Interviewer: The target is the FHA domain-containing protein from Boudabousia liubingyangii: MGTFDPNFDPEITLWPEDDPSETGLGEHTSFPENTQIPLKPGSVVTGPRLLAVLCSAGHINRVEAQFCAQCGGPLQDEPCWVPRPVLGELVFPGEYRVPVQIDLVIGRDPRAVEDSRPAPALVKVHSPNNEVSRSHCRIQVDNWQVRVVDLGTKNGSLLVKSGLKPTALVAFTPVLLHDGDQLILGDGVSCYYKEVL

The starting minibinder is: MRRRARSRVVRFSDNVRIVYDDDDSFSIFWYDPDGTLVGALRADKALAPVAEKIAAKAADEDPRETLIRIVREHLPDGDANLVFAR

This is the structural model for those sequences.
């Protein structure tokens, strides 16, 4: 199962801010110690921790799992909170991979303006015709779930689920990402989500 | 020699347990009558004064909205994670 689509524009690249920081995702990639309060009542209050069950080898599993997904072994009865690992990757053409561990904002000049969400990593993409908005979409990470949210863009975002026709994202409406789902943002900027866990 | 700090478990009720992991955090786990995890809270010590209130509400029949509200009321004092498995 190939995770790379050769039809993607090979010139699509991630352009980290011209900041000498090795993280290259801008100054807003820090992990604040305080947890931001969600705006929407009834939502899950989350931080950088993942609720999990461990096997004897220390592999991290979902709390509803019966056996370890990695080794097949038994899982401890007691759930625990672990630092959230990389759950997956966004794979852009040219084999550029962006880890999904914390929230991301993807755009041609992205900024972290959401007060109710943890500070995101900023993923700058090349959009020579400005078809990608400055802050185009947000990847939200809540416990084990990864969602994409269009940030009210003029040109929109398309989501392509495996075996289905492309669907336009509704602005500010979170949609779950699953392994193999593809996002198309404009100016040849596209990616697919690859689950690691 | 221990990989993680020793945890202290306190049974609050038949379906609710509080786990104190170290100086900086505690967890509250609650289960349905079948023993399936319904939800979990991780909180730092700043929320410890309300731990029993949170645990008592986690034992309620349908605590979700109340627990979210209680946690939000105290988040300026400390850090927390609240997750519902169902």
């Amino acid at each position: 199962m190939g995770t790379f689509d050769p039809n993607f524009d090979p010139e699509i690249t991630l352009w980290p801010e011209d900041d000498p920081s090795e993280t290259g995702l801008g100054e807003h990639t820090s992990f604040p110690e305080n947890t931001q309060i969600p705006l929407k009542p009834g939502s899950v209050v989350t931080g950088p921790r993942l609720l999990a069950v461990l096997c004897s080898a220390g592999h991290i599993n979902r709390v509803e799992a019966q056996f370890c997904a990695q080794c097949g072994g038994p899982l401890q009865d007691e759930p625990c909170w672990v630092p959230r690992p990389v759950l997956g990757e966004l794979v852009f053409p040219g084999e550029y991979r962006v880890p999904v561990q914390i929230d991301l904002v993807i755009g041609r000049d992205p900024r972290a303006v959401e007060d109710s969400r943890p500070a995101p990593a900023l993923v700058k993409v090349h959009s020579p015709n400005n078809e990608v908005s400055r802050s185009h979409c947000r990847i939200q990470v809540d416990n084990w779930q990864v969602r994409v949210v269009d940030l009210g863009t003029k040109n929109g975002s398309l989501l392509v689920k495996s075996g289905l026709k492309p669907t336009a994202l509704v602005a500010f409406t979170p949609v779950l990402l699953h392994d193999g789902d593809q996002l198309i943002l404009g100016d040849g900027v596209s990616c697919y989500y690859k689950e690691v866990l | 020699m221990r990989r993680r700090a020793r945890s202290r478990v306190v049974r609050f009720s038949d379906n609710v347990r509080i786990v104190y992991d170290d100086d900086d955090s505690f967890s509250i786990f609650w289960y349905d009558p079948d023993g399936t995890l319904v939800g979990a809270l991780r909180a730092d010590k700043a929320l410890a004064p309300v731990a029993e209130k949170i645990a008592a509400k986690a034992a309620d029949e349908d605590p979700r909205e109340t627990l979210i509200r209680i946690v939000r009321e105290h988040l300026p004092d400390g850090d927390a994670n609240l997750v519902f498995a169902r």

Designer: Every structure, gain, loss and tie described here is a computed estimate, not a measurement.

Interviewer: Does p.Leu82Arg bring about stronger binding than the starting template?

Designer: No, predicted binding weakens. Binder Leu82, on strand 5, only grazes target Val44 and Val45, yet with arginine there the binder cannot be placed reliably. The site may favor leucine's shape and nonpolar character.

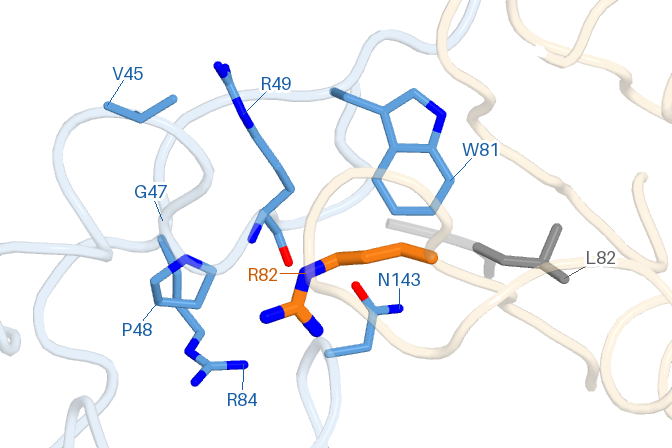
The p.Leu82Arg edit near target Val45, Arg49 and Trp81, with the old side chain gray, the new one orange and target residues blue. These views use one predicted model apiece and draw its polar contacts as dashes; the discussion ignores those that don't recur across predictions.

Interviewer: What affinity change is expected for p.Phe29Tyr/p.Ala40Met?

Designer: A large predicted decrease. Binder Phe29, on strand 3, rests on target Pro79, and binder Ala40, on strand 4, sits against target Leu51 and Trp81. The mutant has no dependable pose. The added hydroxyl or the longer methionine could crowd this nonpolar patch, but their effects can't be separated.

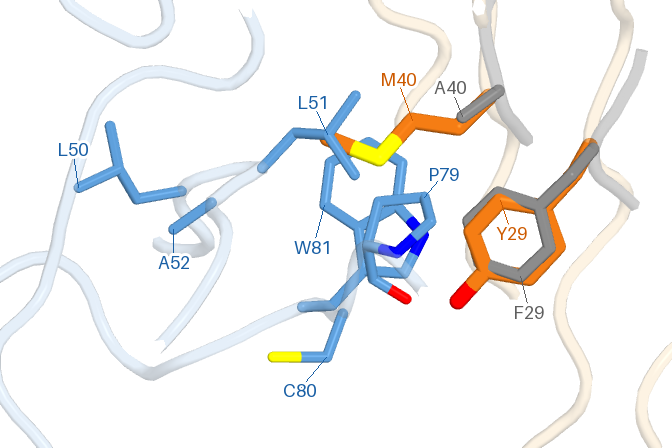
The p.Phe29Tyr/p.Ala40Met edits, overlaid on the template pose, near target Leu51, Pro79 and Trp81.

Interviewer: Is p.Val83Pro likely to hurt the interaction?

Designer: Yes, it likely hurts badly. Binder Val83 nestles against target Leu51, Trp81 and Asn143, whereas the proline mutant's placement is uncertain. Proline restricts the backbone and lacks an amide hydrogen, so it may distort strand 5 as well as spoil that fit.

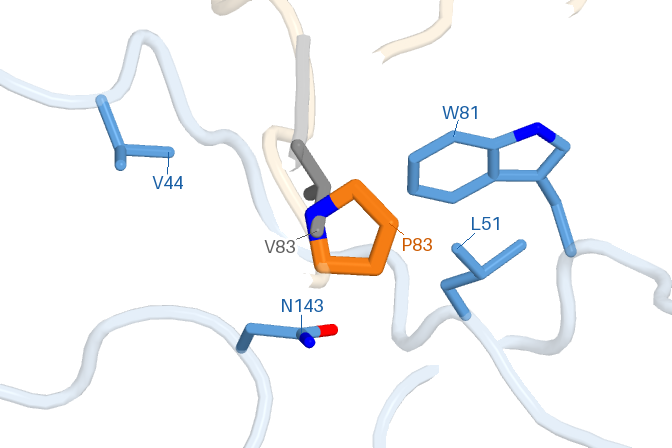
The p.Val83Pro edit, overlaid on the template pose, near target Leu51, Trp81 and Asn143.

Interviewer: I only want mutants that improve binding. Does p.Leu82Ile qualify?

Designer: It doesn't; predicted binding goes down. The binder sits differently, and the leucine's light touch on target Val44 and Val45 gives way to no lasting contact. Isoleucine is just as nonpolar but branches closer to the backbone, which suggests that shape matters here.

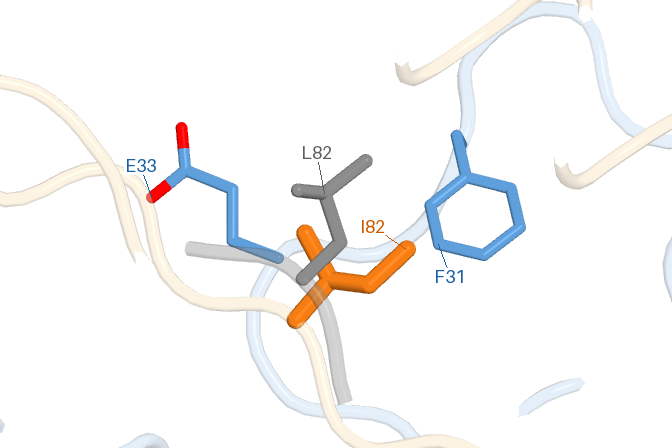
The p.Leu82Ile edit near target Phe31 and Glu33, with the old binder overlaid on the new pose.

Interviewer: Is p.Arg42Glu a gain or a loss?

Designer: Seemingly a large loss, with no convincing pose in the prediction. Binder Arg42, on strand 4, lies close to target Arg49, so reversing its charge looks attractive. But it also packs against that arginine and target Trp81. Arginine's long chain and flat tip stack well on such groups, which may outweigh the repulsion.

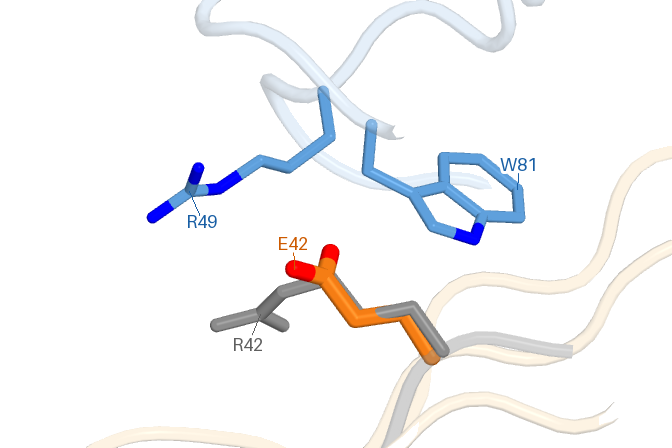
The p.Arg42Glu edit, overlaid on the template pose, near target Arg49 and Trp81.

Interviewer: Does p.Arg72Lys bind more strongly than the template?

Designer: No, predicted binding is about the same, and the template stays. Binder Arg72, on helix 2, just brushes target Ile37 and Ser43, while lysine makes no consistent contact. The charge is preserved, and there was apparently little to lose.

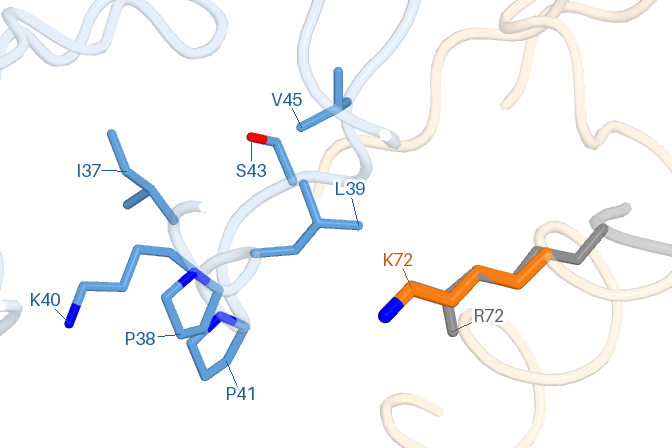
The p.Arg72Lys edit near target Ile37, Pro38 and Ser43.

Interviewer: What should p.Ile68Gln/p.Leu82Phe do to affinity?

Designer: A steep decrease is expected. Binder Ile68, on helix 2, leans on target Gly42, and binder Leu82 skims target Val44 and Val45. With a polar amide at one site and a bulky ring at the other, no clear arrangement emerges. Either edit could be responsible.

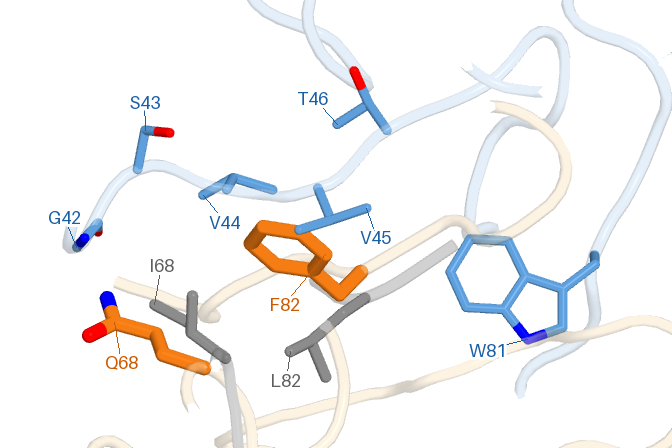
The p.Ile68Gln/p.Leu82Phe edits, overlaid on the template pose, near target Gly42, Val44 and Val45.

Interviewer: Would p.Asn81Gln harm the interaction?

Designer: No, it is predicted to help, and this mutant becomes the template. Binder Asn81, on strand 5, packs against target Arg49 and Trp81. Glutamine keeps both and adds hydrogen bonds to target Gln36 and the backbone of target Arg49, probably because its amide reaches farther.

The pose shifts too. Binder Phe29 meets target Trp81, binder Ile68 meets target Ile37, and binder Arg64 hydrogen-bonds to the backbone of target Phe31.

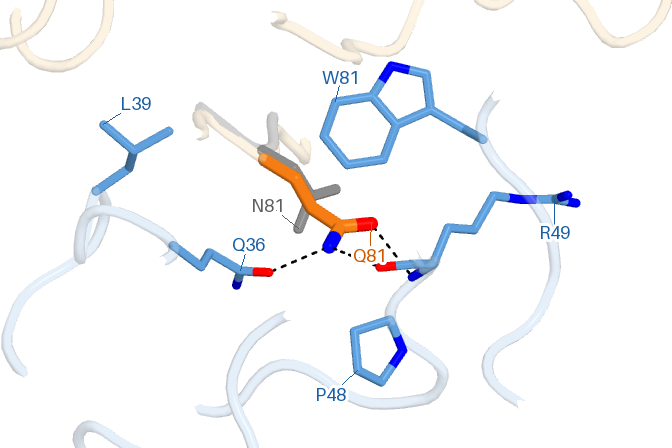
The p.Asn81Gln edit near target Gln36, Arg49 and Trp81, with the old binder overlaid on the new pose.

Interviewer: Does p.Val71Tyr/p.Gln81Arg qualify as an improvement?

Designer: It doesn't; predicted binding plunges. In the template, binder Val71 on helix 2 touches target Leu39, and binder Gln81 makes the hydrogen bonds just described. The mutant has no trustworthy pose. Tyrosine may be too large, or arginine may be repelled by target Arg49.

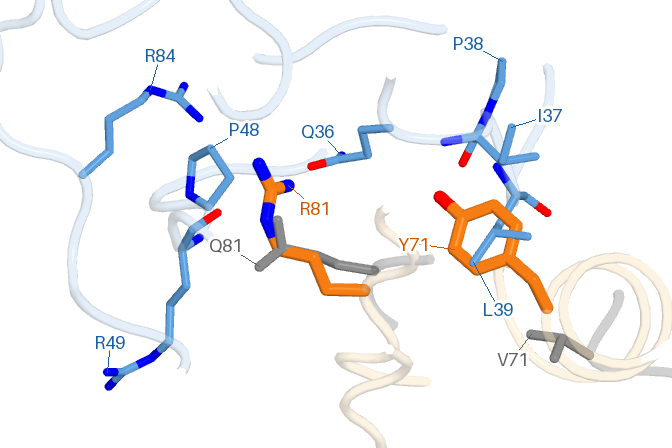
The p.Val71Tyr/p.Gln81Arg edits, overlaid on the template pose, near target Gln36, Leu39 and Arg49.

Interviewer: Is p.Tyr31Leu/p.Arg42Ser a gain or a loss, in your view?

Designer: A heavy predicted loss, with the binder's position left unresolved. Binder Tyr31, on strand 3, only grazes target Pro79. Serine is too short to copy the packing of binder Arg42 against target Arg49 and Trp81. That fits the glutamate result, though losing the tyrosine may contribute.

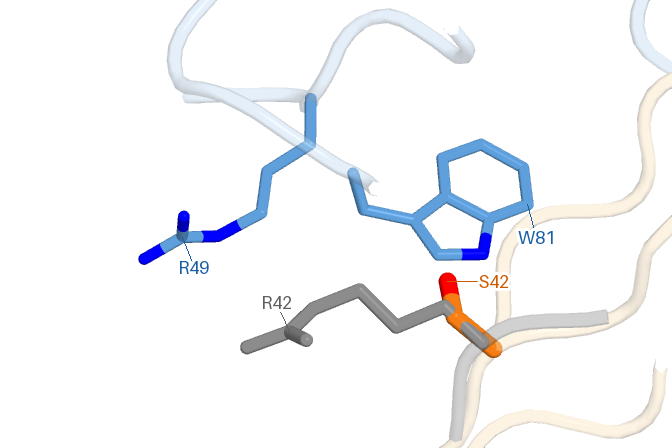
The p.Arg42Ser edit, overlaid on the template pose, near target Arg49 and Trp81.

Interviewer: Does p.Arg42Glu/p.Val83Gly strengthen binding?

Designer: No, modelled binding weakens sharply, and no reliable pose remains. Glycine removes the side chain of binder Val83, which now touches target Asn34 and Gln36 besides Leu51, Trp81 and Asn143. But p.Arg42Glu alone was already very damaging in the earlier template, so the glycine's share is unknown.

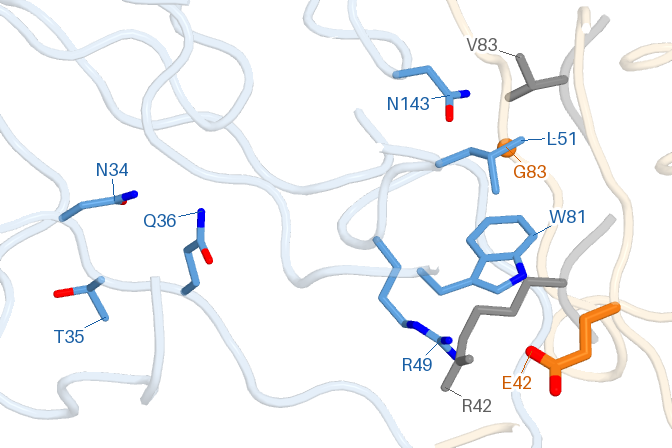
The p.Arg42Glu/p.Val83Gly edits near target Arg49, Leu51, Trp81 and Asn143.

Interviewer: What is the expected change for p.Leu41Asn/p.Leu75Tyr?

Designer: A large decrease, and the modelled placement is doubtful. Binder Leu41, on strand 4, has only slight contact with target Trp81, while binder Leu75, on helix 2, lies against target Leu39 and Lys40. A polar asparagine might unsettle the binder's fold, or tyrosine might crowd the target's loop.

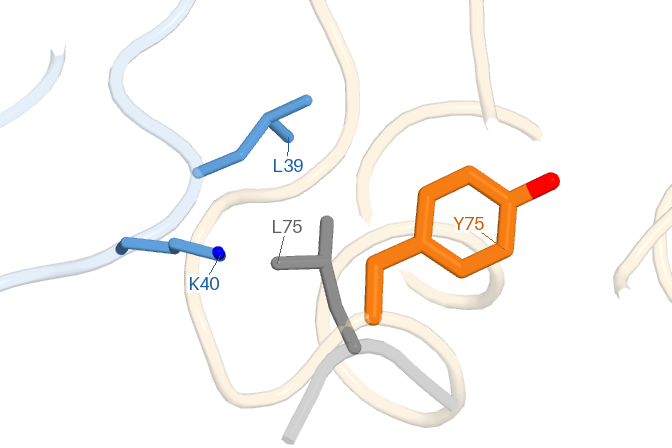
The p.Leu75Tyr edit, overlaid on the template pose, near target Leu39 and Lys40.

Interviewer: Is p.Arg17Phe/p.Phe84Pro likely to hurt?

Designer: Yes, severely by prediction, leaving no credible pose. Binder Arg17, on strand 2, hardly reaches target Glu78. Binder Phe84, on strand 5, packs against target Ile37 and shares a backbone hydrogen bond with target Asn34. Proline removes the aromatic ring and suits strand pairing poorly, making it the likelier cause, though it isn't tried alone.

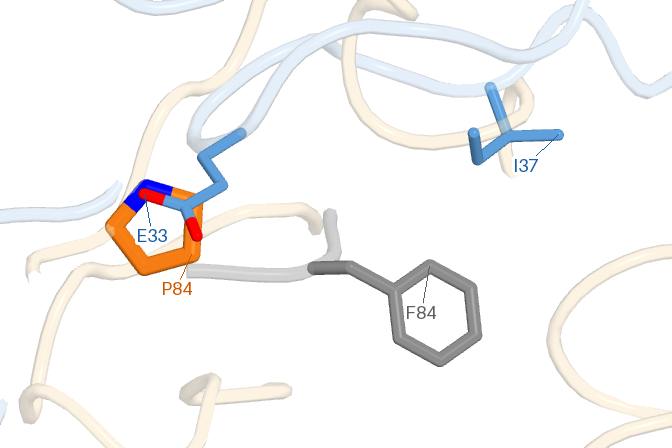
The p.Phe84Pro edit, overlaid on the template pose, near target Glu33 and Ile37.

Interviewer: Does p.Leu82Tyr/p.Ala85Arg count as an improvement?

Designer: It doesn't; computed binding drops a long way. Binder Leu82 has a backbone hydrogen bond with target Ile37 and packs against target Ile37 and Leu39, whereas tyrosine merely skims target Thr35 and Trp81. In the binder's closing loop, Ala85 brushes target Glu33, Asn34 and Val63, and the arginine settles against target Glu64.

The pose shifts, and binder Arg64, Ile68 and Val71 lose contacts. Pairing opposite charges apparently can't make up for that, though neither edit is isolated.

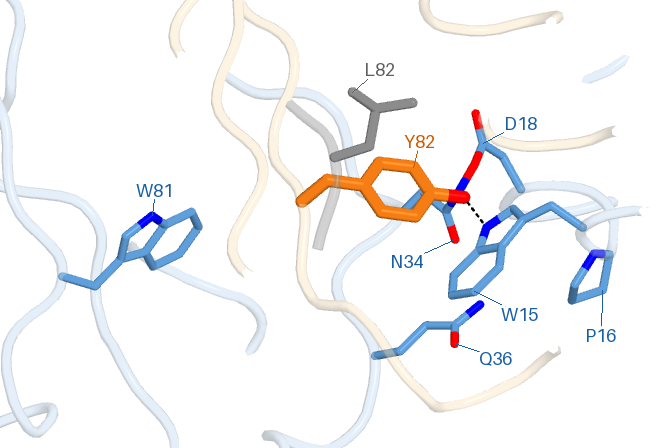
The p.Leu82Tyr edit near target Asn34, Gln36 and Trp81, with the old binder overlaid on the new pose.

Interviewer: Is p.Lys45Arg/p.Ala85Leu a gain or a loss?

Designer: Seemingly a large gain in predicted binding, so it becomes the template. Binder position 45, in a loop, makes no persistent contact with either side chain. Binder Leu85 packs against target Val63, which alanine only brushed. That nonpolar match is a plausible cause, but the edits come together, so neither can take the credit.

The pose shifts, adding hydrogen bonds from binder Leu41's backbone to target Trp81, from binder Gln81 to target Gly47's backbone, and between the backbones of binder Leu82 and target Val45. Binder Arg64 and Arg72 give up hydrogen bonds, and binder Val71 leaves target Leu39.

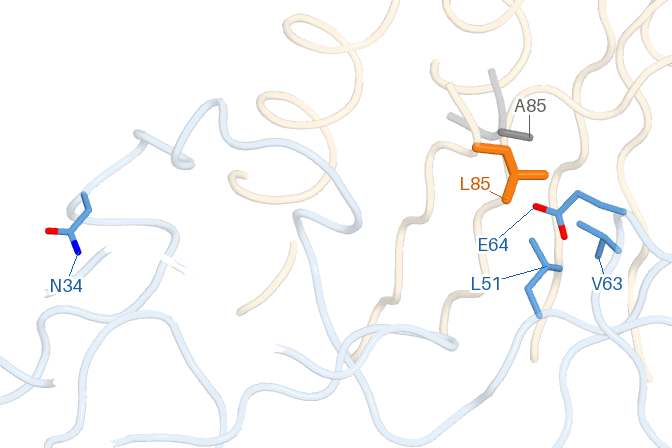
The p.Ala85Leu edit near target Leu51, Val63 and Glu64.

Interviewer: Does p.Leu67Met give stronger binding than the template?

Designer: No, predicted binding weakens. Neither side chain at this helix 2 position holds on to the target, so direct contacts don't explain it. The pose moves, and the binder's hydrogen bonds to the backbone of target Val45 and Gly47 disappear. New ones to target Gln36 and the backbone of target Pro38 seem not to compensate.

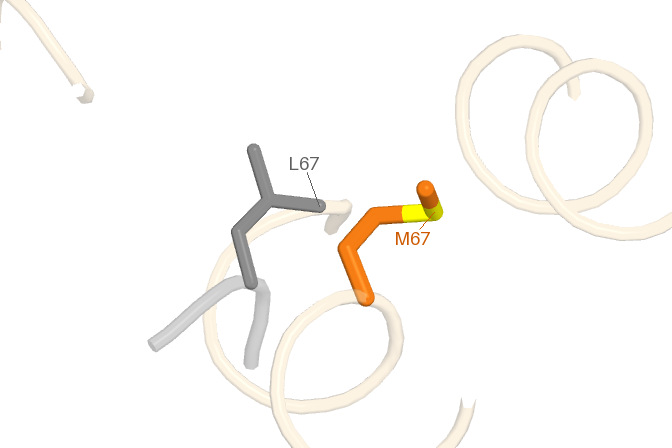
The p.Leu67Met edit, with no target residue close enough to be drawn.

Interviewer: What affinity change do you expect from p.Leu37Ile?

Designer: A predicted decrease. Both leucine and isoleucine in this binder loop pack against target Val63 and Pro79. However, the pose shifts, costing the hydrogen bonds from binder Leu41 to target Trp81 and from binder Gln81 to target Gly47. The different branching may nudge the binder out of alignment.

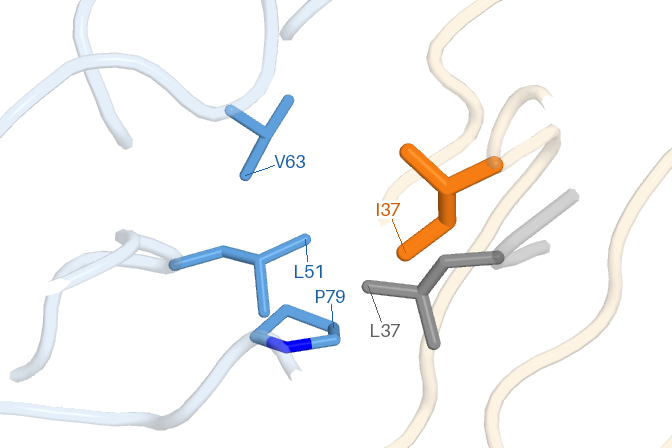
The p.Leu37Ile edit near target Leu51, Val63 and Pro79.

Interviewer: Which design comes out best overall?

Designer: The one carrying p.Lys45Arg/p.Asn81Gln/p.Ala85Leu. It is predicted to bind far better than the start, with a confidently modelled interface. Its sequence is: MRRRARSRVVRFSDNVRIVYDDDDSFSIFWYDPDGTLVGALRADRALAPVAEKIAAKAADEDPRETLIRIVREHLPDGDAQLVFLR

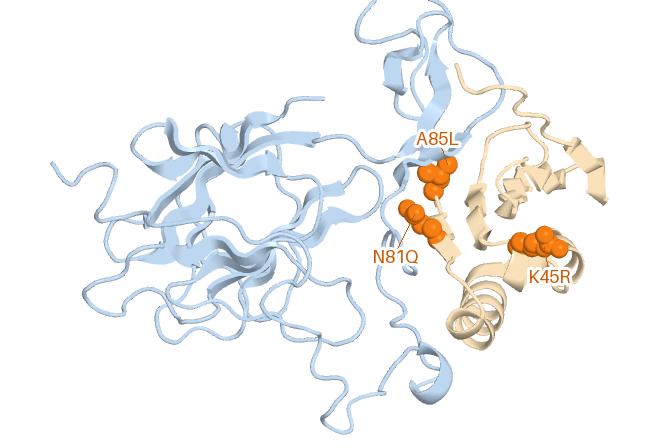
The whole final complex, with the target pale blue, the binder pale orange and side chains that differ from the start as orange spheres.

Interviewer: What does this target want from a binder?

Designer: The predictions favor nonpolar cover for target Leu51, Val63, Pro79 and Trp81, supplied by binder Phe29, Leu37, a small Ala40, Val83 and probably Leu85. Beside target Arg49, they favor a long arginine at binder position 42 despite the like charge, and glutamine at binder position 81 to reach the backbone of target Gly47 and Arg49.

Binder Ile68, Val71, Leu82 and Phe84 add nonpolar packing around target Val44 and Val45. The backbone hydrogen bonds of binder Leu41 and Leu82 also look worth preserving.

The predictions disfavor proline in strand 5, shorter or acidic replacements for binder Arg42, and every substitute tried for binder Leu82, although some of these appear only in paired edits. Even mild swaps at binder Leu37 and Leu67 can shift the pose and lower predicted binding.